Scientist: The target is NAD kinase (nadK) from Syntrophomonas wolfei subsp. wolfei: MKIILVNNRFKENTEKKAQEIAGQLSALNVEVIIDNGLDEPYAGTVDFIMVLGGDGTMLRAARRYGQRAIPVLGVNMGTVGFLSNIEINELAEYLPLILREEYSLEARMMLEVAVFQQQSLLTRVFCLNELLLRSNSPRMLSFALEISGQKLEPYRGDGLIVSTTTGSTAYSLSAGGPIADPQLDAFIVTPVASHIINKRPLVVSPEREISLHLLEEREAIIGIDGQIKMDFGAENRVLIKRAPHPLLMVNLKAKPFFTSIDRSLQRQ

The starting antibody Fv, numbered sequentially along its heavy (HC) and light (LC) chains, is: VH: QVQLVESGGGVVQPGRSLRLSCTASGFFFSTFNVHWVRQAPGKGLEWVAAITYEGSNTYYAESVKGRFTISRDNSKNILFLQMDSLRLEDTAVYYCAKDDKYWSHAFFGMDVWGQGTLVTFSS VL: DIQMTQSPSSVSASVGDRVTITCRASQGIANWLNWYQQKPGKAPKLLIFAAKLRQSGVPSRFSGSGSGSDFTLTISSLQPEDFATYYCQQDNNTPLTFGGGTKVEHK

Predicted starting complex, target first:
């Protein structure tokens, strides 16, 4: 059995704990690959991904491995978020179930984001929470939003968020979007400081194709999961679709979403 | 150099058919929506038809619906207008035009035009 | 279908004059309005898109304004090369529709 252990090297307690867990797994004849974010994603075949840390570490794991249909377990290291399933002190209890593959999976929709310059693909990335388009200057953006070939009234403002339902509790929420049940597949389209009074958040079918481009020259940025940043200009276009594969989140311990909302949000 | 060149216009008899062609060069034709627009002598512009970049959606002015068929051959960079059941009121210069945005199913302005081909009738 | 009503149908003007052309849509079209210039025997040329954005290479004396159903093209100081016919056109909905045109003629 081969496992990827994902941690964040800039949080000291996760690096030491990753080494301890790798030692324990090796003693059980489990091959362990540590991904602390410094190297390229492991390209070989693996059976399981264990994420040590908070939601931010899970986001990186999802971007790196989420399209590979590998079970991903979130292990909380102290701060409760939305994406962990078990606590670090429970790992020894659940480890036999992991090794016997005795767990359920929850599918979480991901975004596929393609950025173009003219007709040339610059990059394709997958994300769990959201794409952000925002101004990178004091001036407002004017931009076009298309949903499955239907162009909406032009947007003017600081930007726009296109999020998954999992991302509904992240930046989209701060910008005025709704909290969504992460079991739903949908896009949530949330304006950022819109100067157009009737621009409200939209909940959109996951079968739709979303496109963004600037209507006039401005300095803008595309942000991915709050962790990746790219320049975006009048020569660029973004295309957003539901990713081919959802993130497969491991469920070993029941985590009721609705009864935990206030506690999880208050700890942010 | 971005160019559109129409051909196939001429003198026809009412009730007959004619096929117009528009050859595109200097841009990625298969990524842009394209239009036919006509202008009768001494009259204004009238939008006739459009087809999306992959050819999946077609749109027509009411005046030509059921009689005209727009199509495209992306392998040859050619736009077509098949005009059946021609009427005297179809007398016009026919322009092909490129829409501005690539890989879009919406329209954003006709930024490049051909020089047109004339369709008239014999008496 | 969205009817585009353009006025005036013609205007006589001199070089240096300010020329204003109006266009009204029969229903709201947001900012999805284009302006074209056409000289005799030539194909139309896109000047303005999305109501007020100038196409590349279009002189700054051309400006567009308006939203919803009422739109204006302004030529701030008419030049000899600006004597032409001007058309508005909506691309909010199919079928796409043009206004009737405004001919700007030398006085």
């Amino acid at each position: 059995m081969k496992i990827i252990l994902v941690n964040n090297r800039f949080k000291e307690n996760t690096e030491k704990k990753a080494q301890e867990i790798a030692g324990q797994l090796s003693a059980l004849n489990v091959e362990v690959i540590i991904d602390n974010g410094l190297d390229e994603p492991y390209a070989g075949t693996v059976d399981f991904i264990m994420v040590l840390g908070g939601d931010g570490t899970m986001l990186r794991a999802a971007r790196r491995y989420g399209q590979r249909a590998i079970p991903v377990l979130g292990v909380n290291m102290g701060t409760v978020g939305f994406l962990s399933n078990i606590e670090i002190n429970e790992l020894a209890e659940y480890l036999p179930l992991i090794l016997r593959e005795e767990y359920s999976l929850e599918a979480r929709m991901m975004l596929e984001v393609a950025v173009f310059q003219q007709q040339s693909l610059l990059t394709r990335v997958f994300c769990l929470n959201e794409l952000l388009l925002r101004s990178n200057s004091p001036r407002m953006l004017s931009f076009a939003l298309e949903i499955s070939g239907q162009k909406l009234e032009p947007y003017r403002g600081d930007g726009l968020i296109v999020s998954t339902t999992t991302g509904s509790t992240a930046y989209s929420l701060s910008a005025g979007g709704p909290i969504a049940d992460p079991q739903l597949d949908a896009f949530i389209v949330t304006p950022v400081a819109s100067h157009i009074i009737n621009k409200r958040p939209l909940v959109v079918s996951p079968e739709r194709e979303i496109s963004l481009h600037l209507l006039e020259e401005r300095e803008a940025i595309i942000g991915i999961d709050g962790q990746i940043k790219m320049d975006f200009g009048a020569e660029n276009r973004v295309l957003i679709k539901r990713a081919p594969h959802p993130l497969l989140m491991v469920n070993l311990k029941a985590k009721p979403f609705f009864t935990s909302i206030d506690r999880s949000l208050q700890r942010q | 150099q971005v160019q559109l060149v129409e051909s196939g216009g001429g003198v026809v008899q009412p009730g007959r058919s004619l096929r117009l062609s528009c050859t595109a060069s200097g841009f990625f034709f298969s990524t842009f929506n394209v239009h036919w627009v006509r202008q009768a002598p001494g009259k204004g512009l009238e939008w006739v038809a459009a087809i999306t970049y992959e050819g999946s959606n077609t749109y027509y002015a009411e005046s030509v619906k059921g009689r005209f068929t727009i199509s495209r051959d992306n392998s040859k960079n050619i736009l077509f207008l098949q005009m059946d059941s021609l009427r005297l009121e179809d007398t016009a210069v026919y322009y092909c035009a490129k829409d501005d945005k690539y890989w879009s199913h919406a329209f954003f302005g006709m930024d490049v035009w051909g020089q047109g081909t004339l369709v008239t009738f014999s008496s | 279908d969205i009817q585009m009503t353009q006025s005036p149908s013609s205007v006589s003007a001199s070089v240096g004059d300010r020329v204003t052309i109006t266009c009204r849509a029969s229903q709201g079209i947001a900012n999805w309005l284009n302006w074209y210039q056409q000289k005799p025997g030539k194909a139309p040329k896109l000047l303005i898109f999305a109501a007020k954005l100038r196409q590349s290479g279009v002189p700054s004396r051309f400006s567009g304004s308006g939203s919803g159903s009422d739109f204006t093209l302004t030529i701030s100081s008419l030049q000899p090369e600006d004597f032409a016919t001007y058309y508005c056109q909506q691309d909010n909905n199919t079928p796409l529709t043009f206004g009737g045109g405004t001919k700007v003629e030398h006085k």

Colleague: All structures, and all gains, losses or ties in binding, are computed rather than measured.

Scientist: How does HC p.Tyr102Trp + HC p.Phe108Tyr + LC p.Asn92Asp stack up against the starting sequence?

Colleague: HC Tyr102 rests on target Gln118, Gln119 and Arg237, and HC Phe108 on target Ala144, Glu146, Lys151 and His213. LC Asn92 grazes that lysine. Predicted binding is roughly level, so the parent sequence stays. HC Trp102 adds contact with target Glu235 and HC Tyr108 hydrogen-bonds to target Glu146, but LC Trp32 loses its bond to the target Leu152 backbone. Gains and losses may cancel.

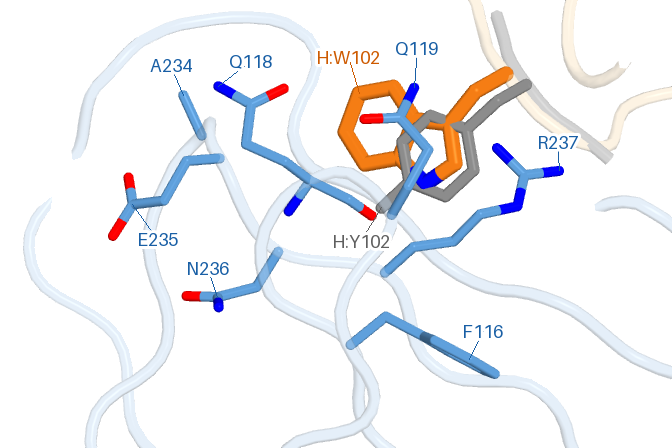
HC p.Tyr102Trp near target Gln118, Gln119 and Arg237, with the old side chain gray, the new one orange and target residues blue. Only one of the repeated predictions is pictured each time, with dashes for its possible hydrogen bonds; the description keeps to bonds found in a majority of the models.

Scientist: What's the binding verdict on HC p.Phe108Met + LC p.Ala30Phe?

Colleague: HC Phe108 covers the patch around target Glu146, and LC Ala30 touches target Glu153. The prediction is unfavorable: far weaker binding. No reliable pose emerges. Losing the ring at HC 108 or adding bulk at LC 30 could be responsible.

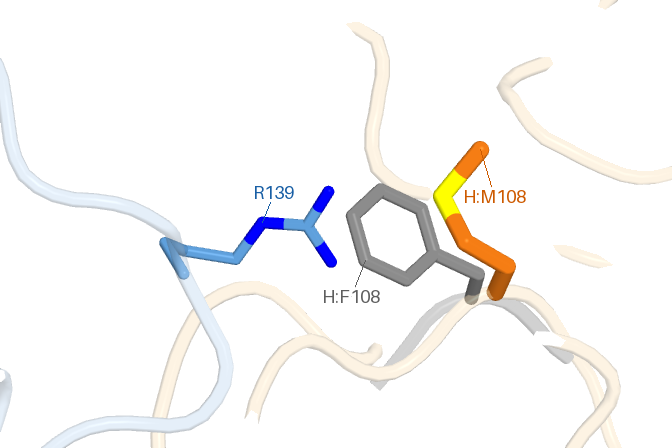
HC p.Phe108Met near target Arg139, with the parent overlaid on the new pose.

Scientist: Is it true that HC p.Lys101Ile + HC p.Phe108Tyr + LC p.Ala30Lys would leave binding unaffected?

Colleague: HC Lys101 and Phe108 share target His213, while LC Ala30 meets target Glu153. No, predicted binding rises, and this becomes the parent sequence. HC Ile101 also reaches target Arg237, and HC Tyr108 hydrogen-bonds to target Glu146. Removing a positive charge near the arginine and adding one beside target Glu153 may help too, but no swap can be credited alone.

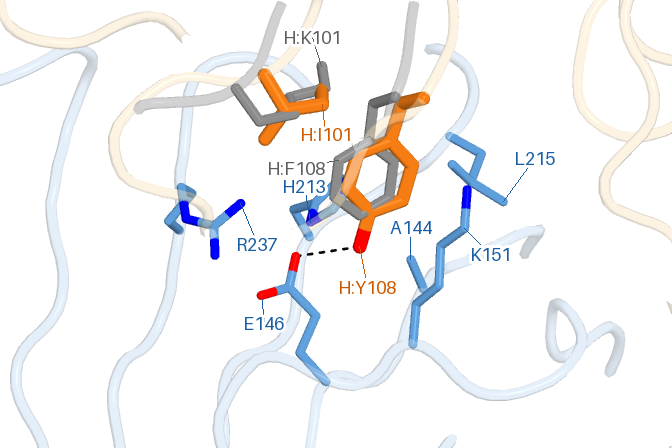
HC p.Phe108Tyr + HC p.Lys101Ile among target Glu146, Lys151, His213 and Arg237.

Scientist: How does LC p.Trp32Val compare with that parent?

Colleague: LC Trp32 lies along target Lys151 through Pro154 and hydrogen-bonds to the target Leu152 backbone. The design is predicted to fall far behind, with no dependable placement. A small valine probably cannot replace the broad ring, and its side chain cannot hydrogen-bond.

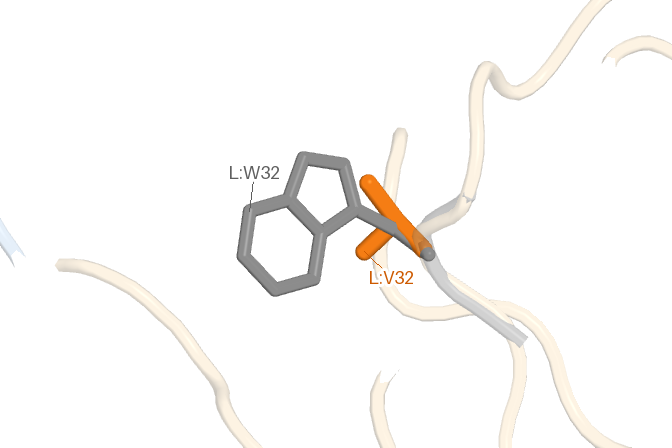
LC p.Trp32Val, with the parent overlaid on the new pose.

Scientist: What's the verdict on HC p.Tyr108Glu + LC p.Lys30Ala?

Colleague: HC Tyr108 bonds to target Glu146, and LC Lys30 leans on target Glu153. It is unfavorable, with much weaker predicted binding and an uncertain pose. A likely cause is trading an aromatic ring for a negative charge beside the target's own glutamate.

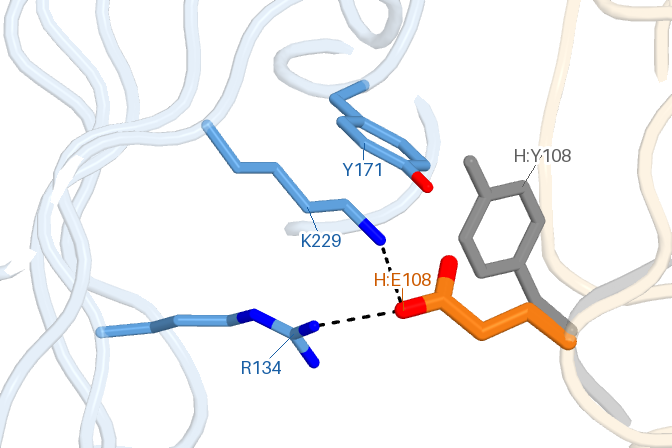
HC p.Tyr108Glu near target Arg134, Tyr171 and Lys229, with the parent overlaid on the new pose.

Scientist: Would HC p.Tyr108His + LC p.Lys30Ala leave binding unaffected?

Colleague: The same contacts with target Glu146 and Glu153 are involved. No, predicted binding drops sharply, and the pose is unresolved. Histidine may be too small and polar for this patch, although the accompanying swap clouds that reading.

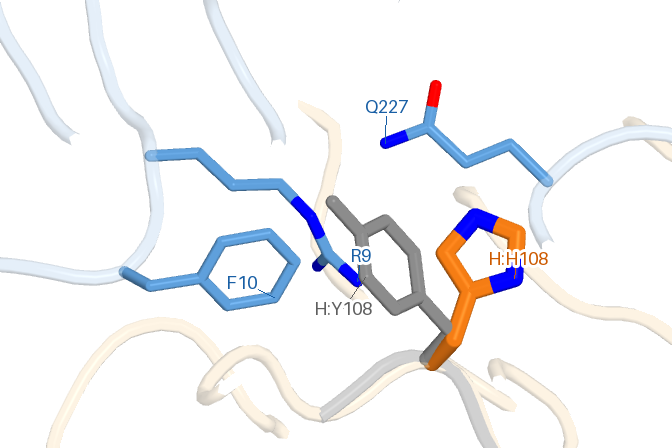
HC p.Tyr108His near target Arg9, Phe10 and Gln227, with the parent overlaid on the new pose.

Scientist: How does HC p.Phe32Lys + LC p.Lys30Ala stack up?

Colleague: HC Phe32 only brushes target Gln119, while LC Lys30 contacts target Glu153. Modelled binding is far behind the parent, without a trustworthy pose. The phenylalanine may support the antibody's own loops. Losing LC Lys30 could also matter, as in the previous two designs, though the starting sequence tolerates alanine there.

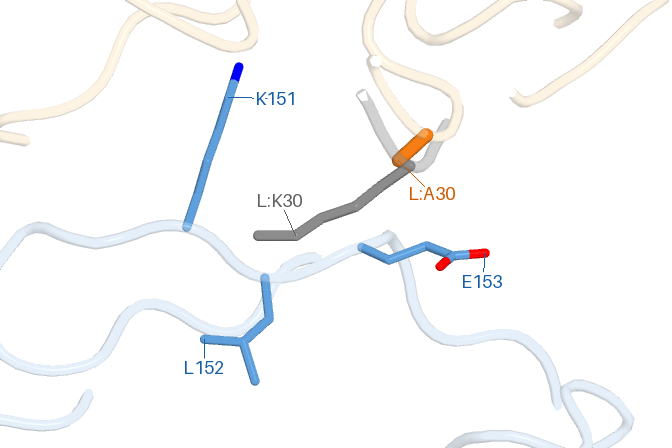
LC p.Lys30Ala beside target Lys151, Leu152 and Glu153.

Scientist: What's the binding verdict on HC p.Trp103Phe?

Colleague: HC Trp103 sits against target Phe116 and Gln119. Favorable: predicted binding is stronger, and the swap is kept. Phenylalanine retains both contacts. The HC 102 and 103 backbones gain hydrogen bonds to target Arg237, and the HC His105 backbone to target Glu146, although HC Thr31 loses its bond to target Gln119. The smaller ring seems to let the loop settle closer.

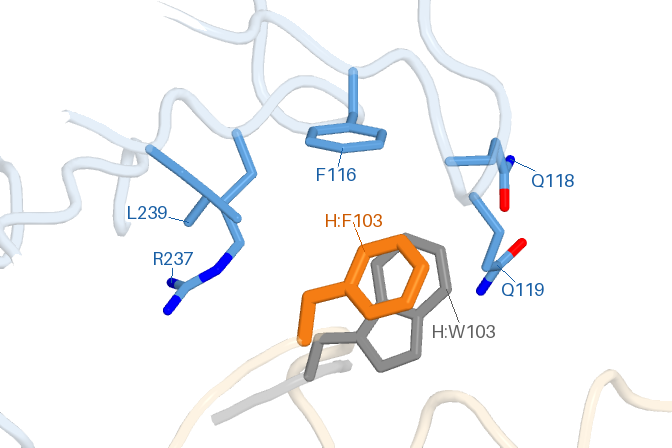
HC p.Trp103Phe among target Phe116, Gln119 and Arg237.

Scientist: Is it true that HC p.Tyr102Asn would make no difference?

Colleague: HC Tyr102 nestles against target Phe116, Gln118, Gln119 and Arg237, bonding to the backbone of target Gln118, Glu235 and Arg237. No, binding is expected to drop, so tyrosine stays. Asparagine keeps hydrogen bonds to target Gln118 and Arg237 but loses the packing, which suggests the ring matters.

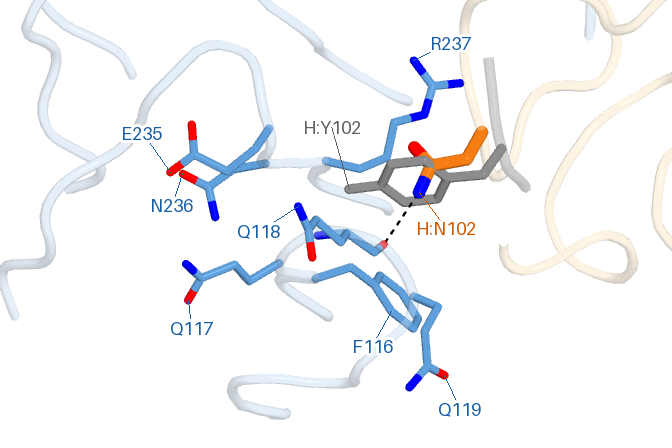
HC p.Tyr102Asn among target Phe116, Gln118, Glu235 and Arg237.

Scientist: Where does HC p.Phe28Thr + HC p.Thr31Ser stand against the parent?

Colleague: Both old residues touch target Gln119. The design is slightly ahead in predicted binding and becomes the parent sequence. HC Ser31 keeps the contact, while HC Thr28 hardly reaches. The contacts don't explain this small gain.

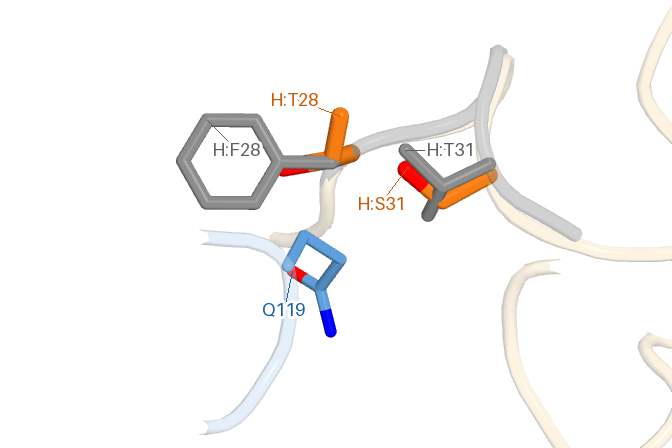
HC p.Thr31Ser + HC p.Phe28Thr beside target Gln119.

Scientist: What's the verdict on LC p.Asn31Tyr + LC p.Leu53Met?

Colleague: LC Asn31 meets target Pro154, and LC Leu53 rests on target Leu215 and Glu216. Unfavorable: computed binding is weaker. LC Tyr31 adds target Glu153, but LC Met53 only skims its patch and LC Trp32 loses target Leu215. Looser packing there may outweigh the addition.

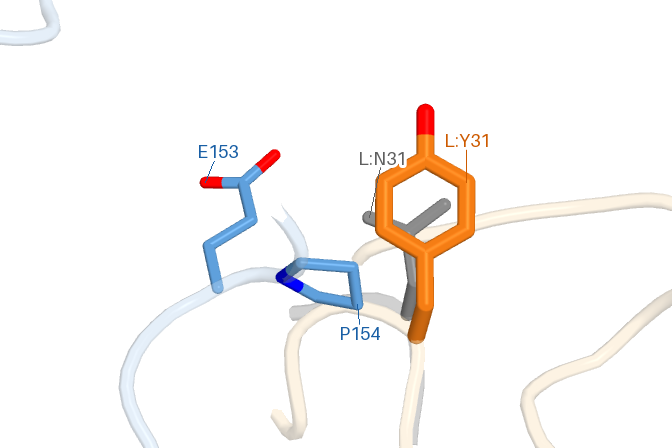
LC p.Asn31Tyr beside target Glu153 and Pro154.

Scientist: Would binding stay the same with HC p.Asp100Arg + LC p.Leu53Phe?

Colleague: HC Asp100 has no lasting target contact, and LC Leu53 lies on target Leu215 and Glu216. No, predicted binding rises, and both swaps carry forward. LC Phe53 holds those contacts and adds target Ser142, plausibly because a flat ring covers more surface. HC Arg100 makes no consistent contact either, but could contribute indirectly.

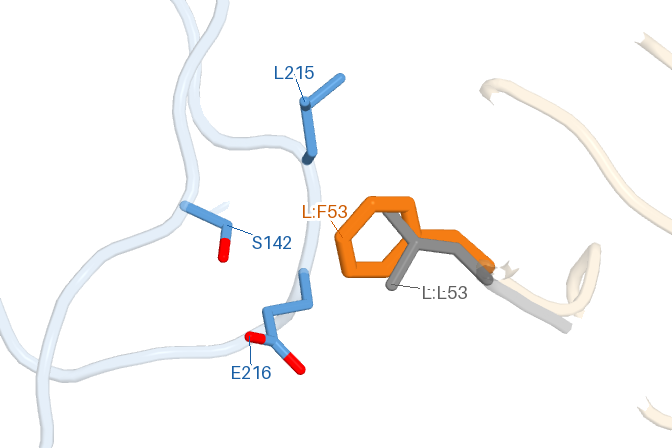
LC p.Leu53Phe against target Ser142, Leu215 and Glu216.

Scientist: How does HC p.Phe32Ser + HC p.Ser104Asn measure up?

Colleague: HC Phe32 now rests on target Gln119, and HC Ser104 hydrogen-bonds to target Glu146. Predicted binding is behind the parent. HC Asn104 bonds to both target Glu146 and Arg237, but HC Ser32 scarcely reaches target Gln119. HC Tyr102 also loses its target Phe116 contact and Gln118 bond, so the extra hydrogen bond may not repay the disturbance nearby.

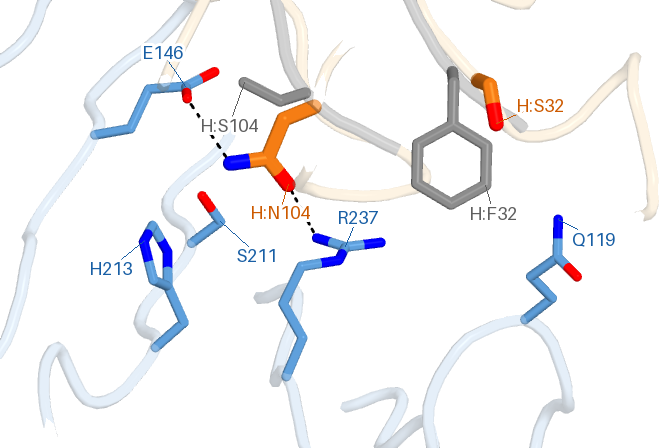
HC p.Ser104Asn + HC p.Phe32Ser near target Gln119, Glu146 and Arg237.

Scientist: What's the binding verdict on LC p.Trp32Tyr + LC p.Asn92Trp?

Colleague: LC Trp32 contacts target Lys151, Pro154 and the Leu152 backbone, while LC Asn92 grazes the lysine. It is unfavorable, with weaker binding predicted. LC Tyr32 preserves those contacts and LC Trp92 settles on target Lys151 and Leu152, yet LC Lys30 loses target Leu152 and LC Phe53 loses target Ser142. The pair may shift how the light chain sits.

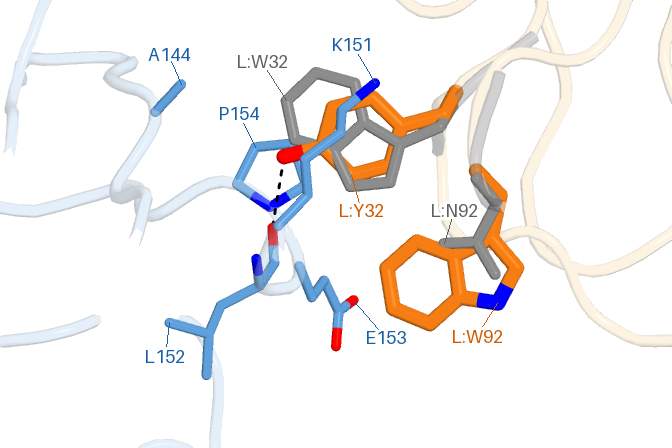
LC p.Trp32Tyr + LC p.Asn92Trp near target Lys151, Leu152 and Pro154.

Scientist: Is it true that HC p.Tyr102Leu + LC p.Asn31Leu would leave binding unaffected?

Colleague: HC Tyr102 packs and hydrogen-bonds around target Gln118 and Arg237, and LC Asn31 touches target Pro154. No, modelled binding drops, so the parent stays. LC Leu31 keeps its contact and HC Leu102 retains much of the packing, but the bonds to the target backbone disappear. Together with the asparagine result, this suggests HC 102 needs both bulk and hydrogen bonding.

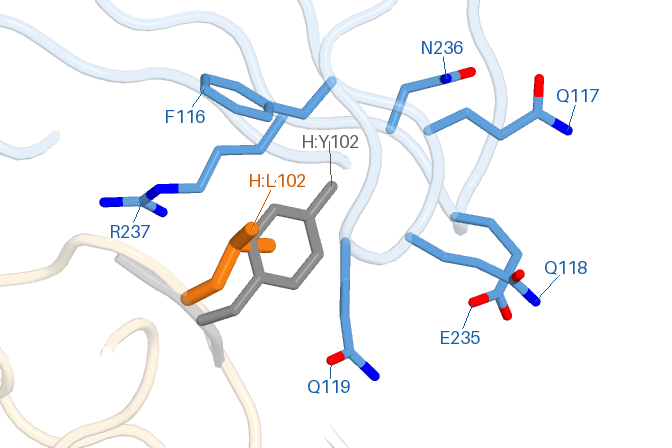
HC p.Tyr102Leu among target Phe116, Gln118, Glu235 and Arg237.

Scientist: Which design is best overall?

Colleague: It carries HC p.Phe28Thr + p.Thr31Ser + p.Asp100Arg + p.Lys101Ile + p.Trp103Phe + p.Phe108Tyr and LC p.Ala30Lys + p.Leu53Phe. Its interface is confidently modelled, and its predicted binding is far ahead of the start. Its sequence is: VH: QVQLVESGGGVVQPGRSLRLSCTASGFTFSSFNVHWVRQAPGKGLEWVAAITYEGSNTYYAESVKGRFTISRDNSKNILFLQMDSLRLEDTAVYYCAKDRIYFSHAFYGMDVWGQGTLVTFSS VL: DIQMTQSPSSVSASVGDRVTITCRASQGIKNWLNWYQQKPGKAPKLLIFAAKFRQSGVPSRFSGSGSGSDFTLTISSLQPEDFATYYCQQDNNTPLTFGGGTKVEHK

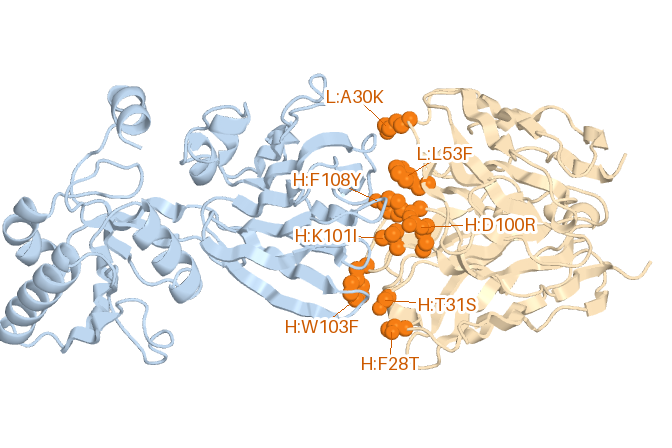
The whole final complex, with the target pale blue, the binder pale orange and side chains that differ from the start as orange spheres.

Scientist: So what does this target want from a binder?

Colleague: The predictions favor aromatic residues that both pack and hydrogen-bond: HC Tyr102 between target Gln118 and Arg237, HC Tyr108 at target Glu146, and LC Trp32 along the target's Lys151 to Pro154 loop. HC Ser104 also bonds to target Glu146, and LC Asp91, never varied, forms a salt bridge with target Lys151.

Around that core, they prefer phenylalanine to tryptophan at HC 103. They also favor designs with a nonpolar HC 101 near target Arg237, a positive LC 30 near target Glu153 and phenylalanine at LC 53, though each comes with other swaps.

They disfavor shrinking LC Trp32 to valine and designs that remove the ring at HC 32 or HC 102, or put methionine, glutamate or histidine at HC 108. A new contact is not enough in these predictions, so check what the neighboring residues give up for it.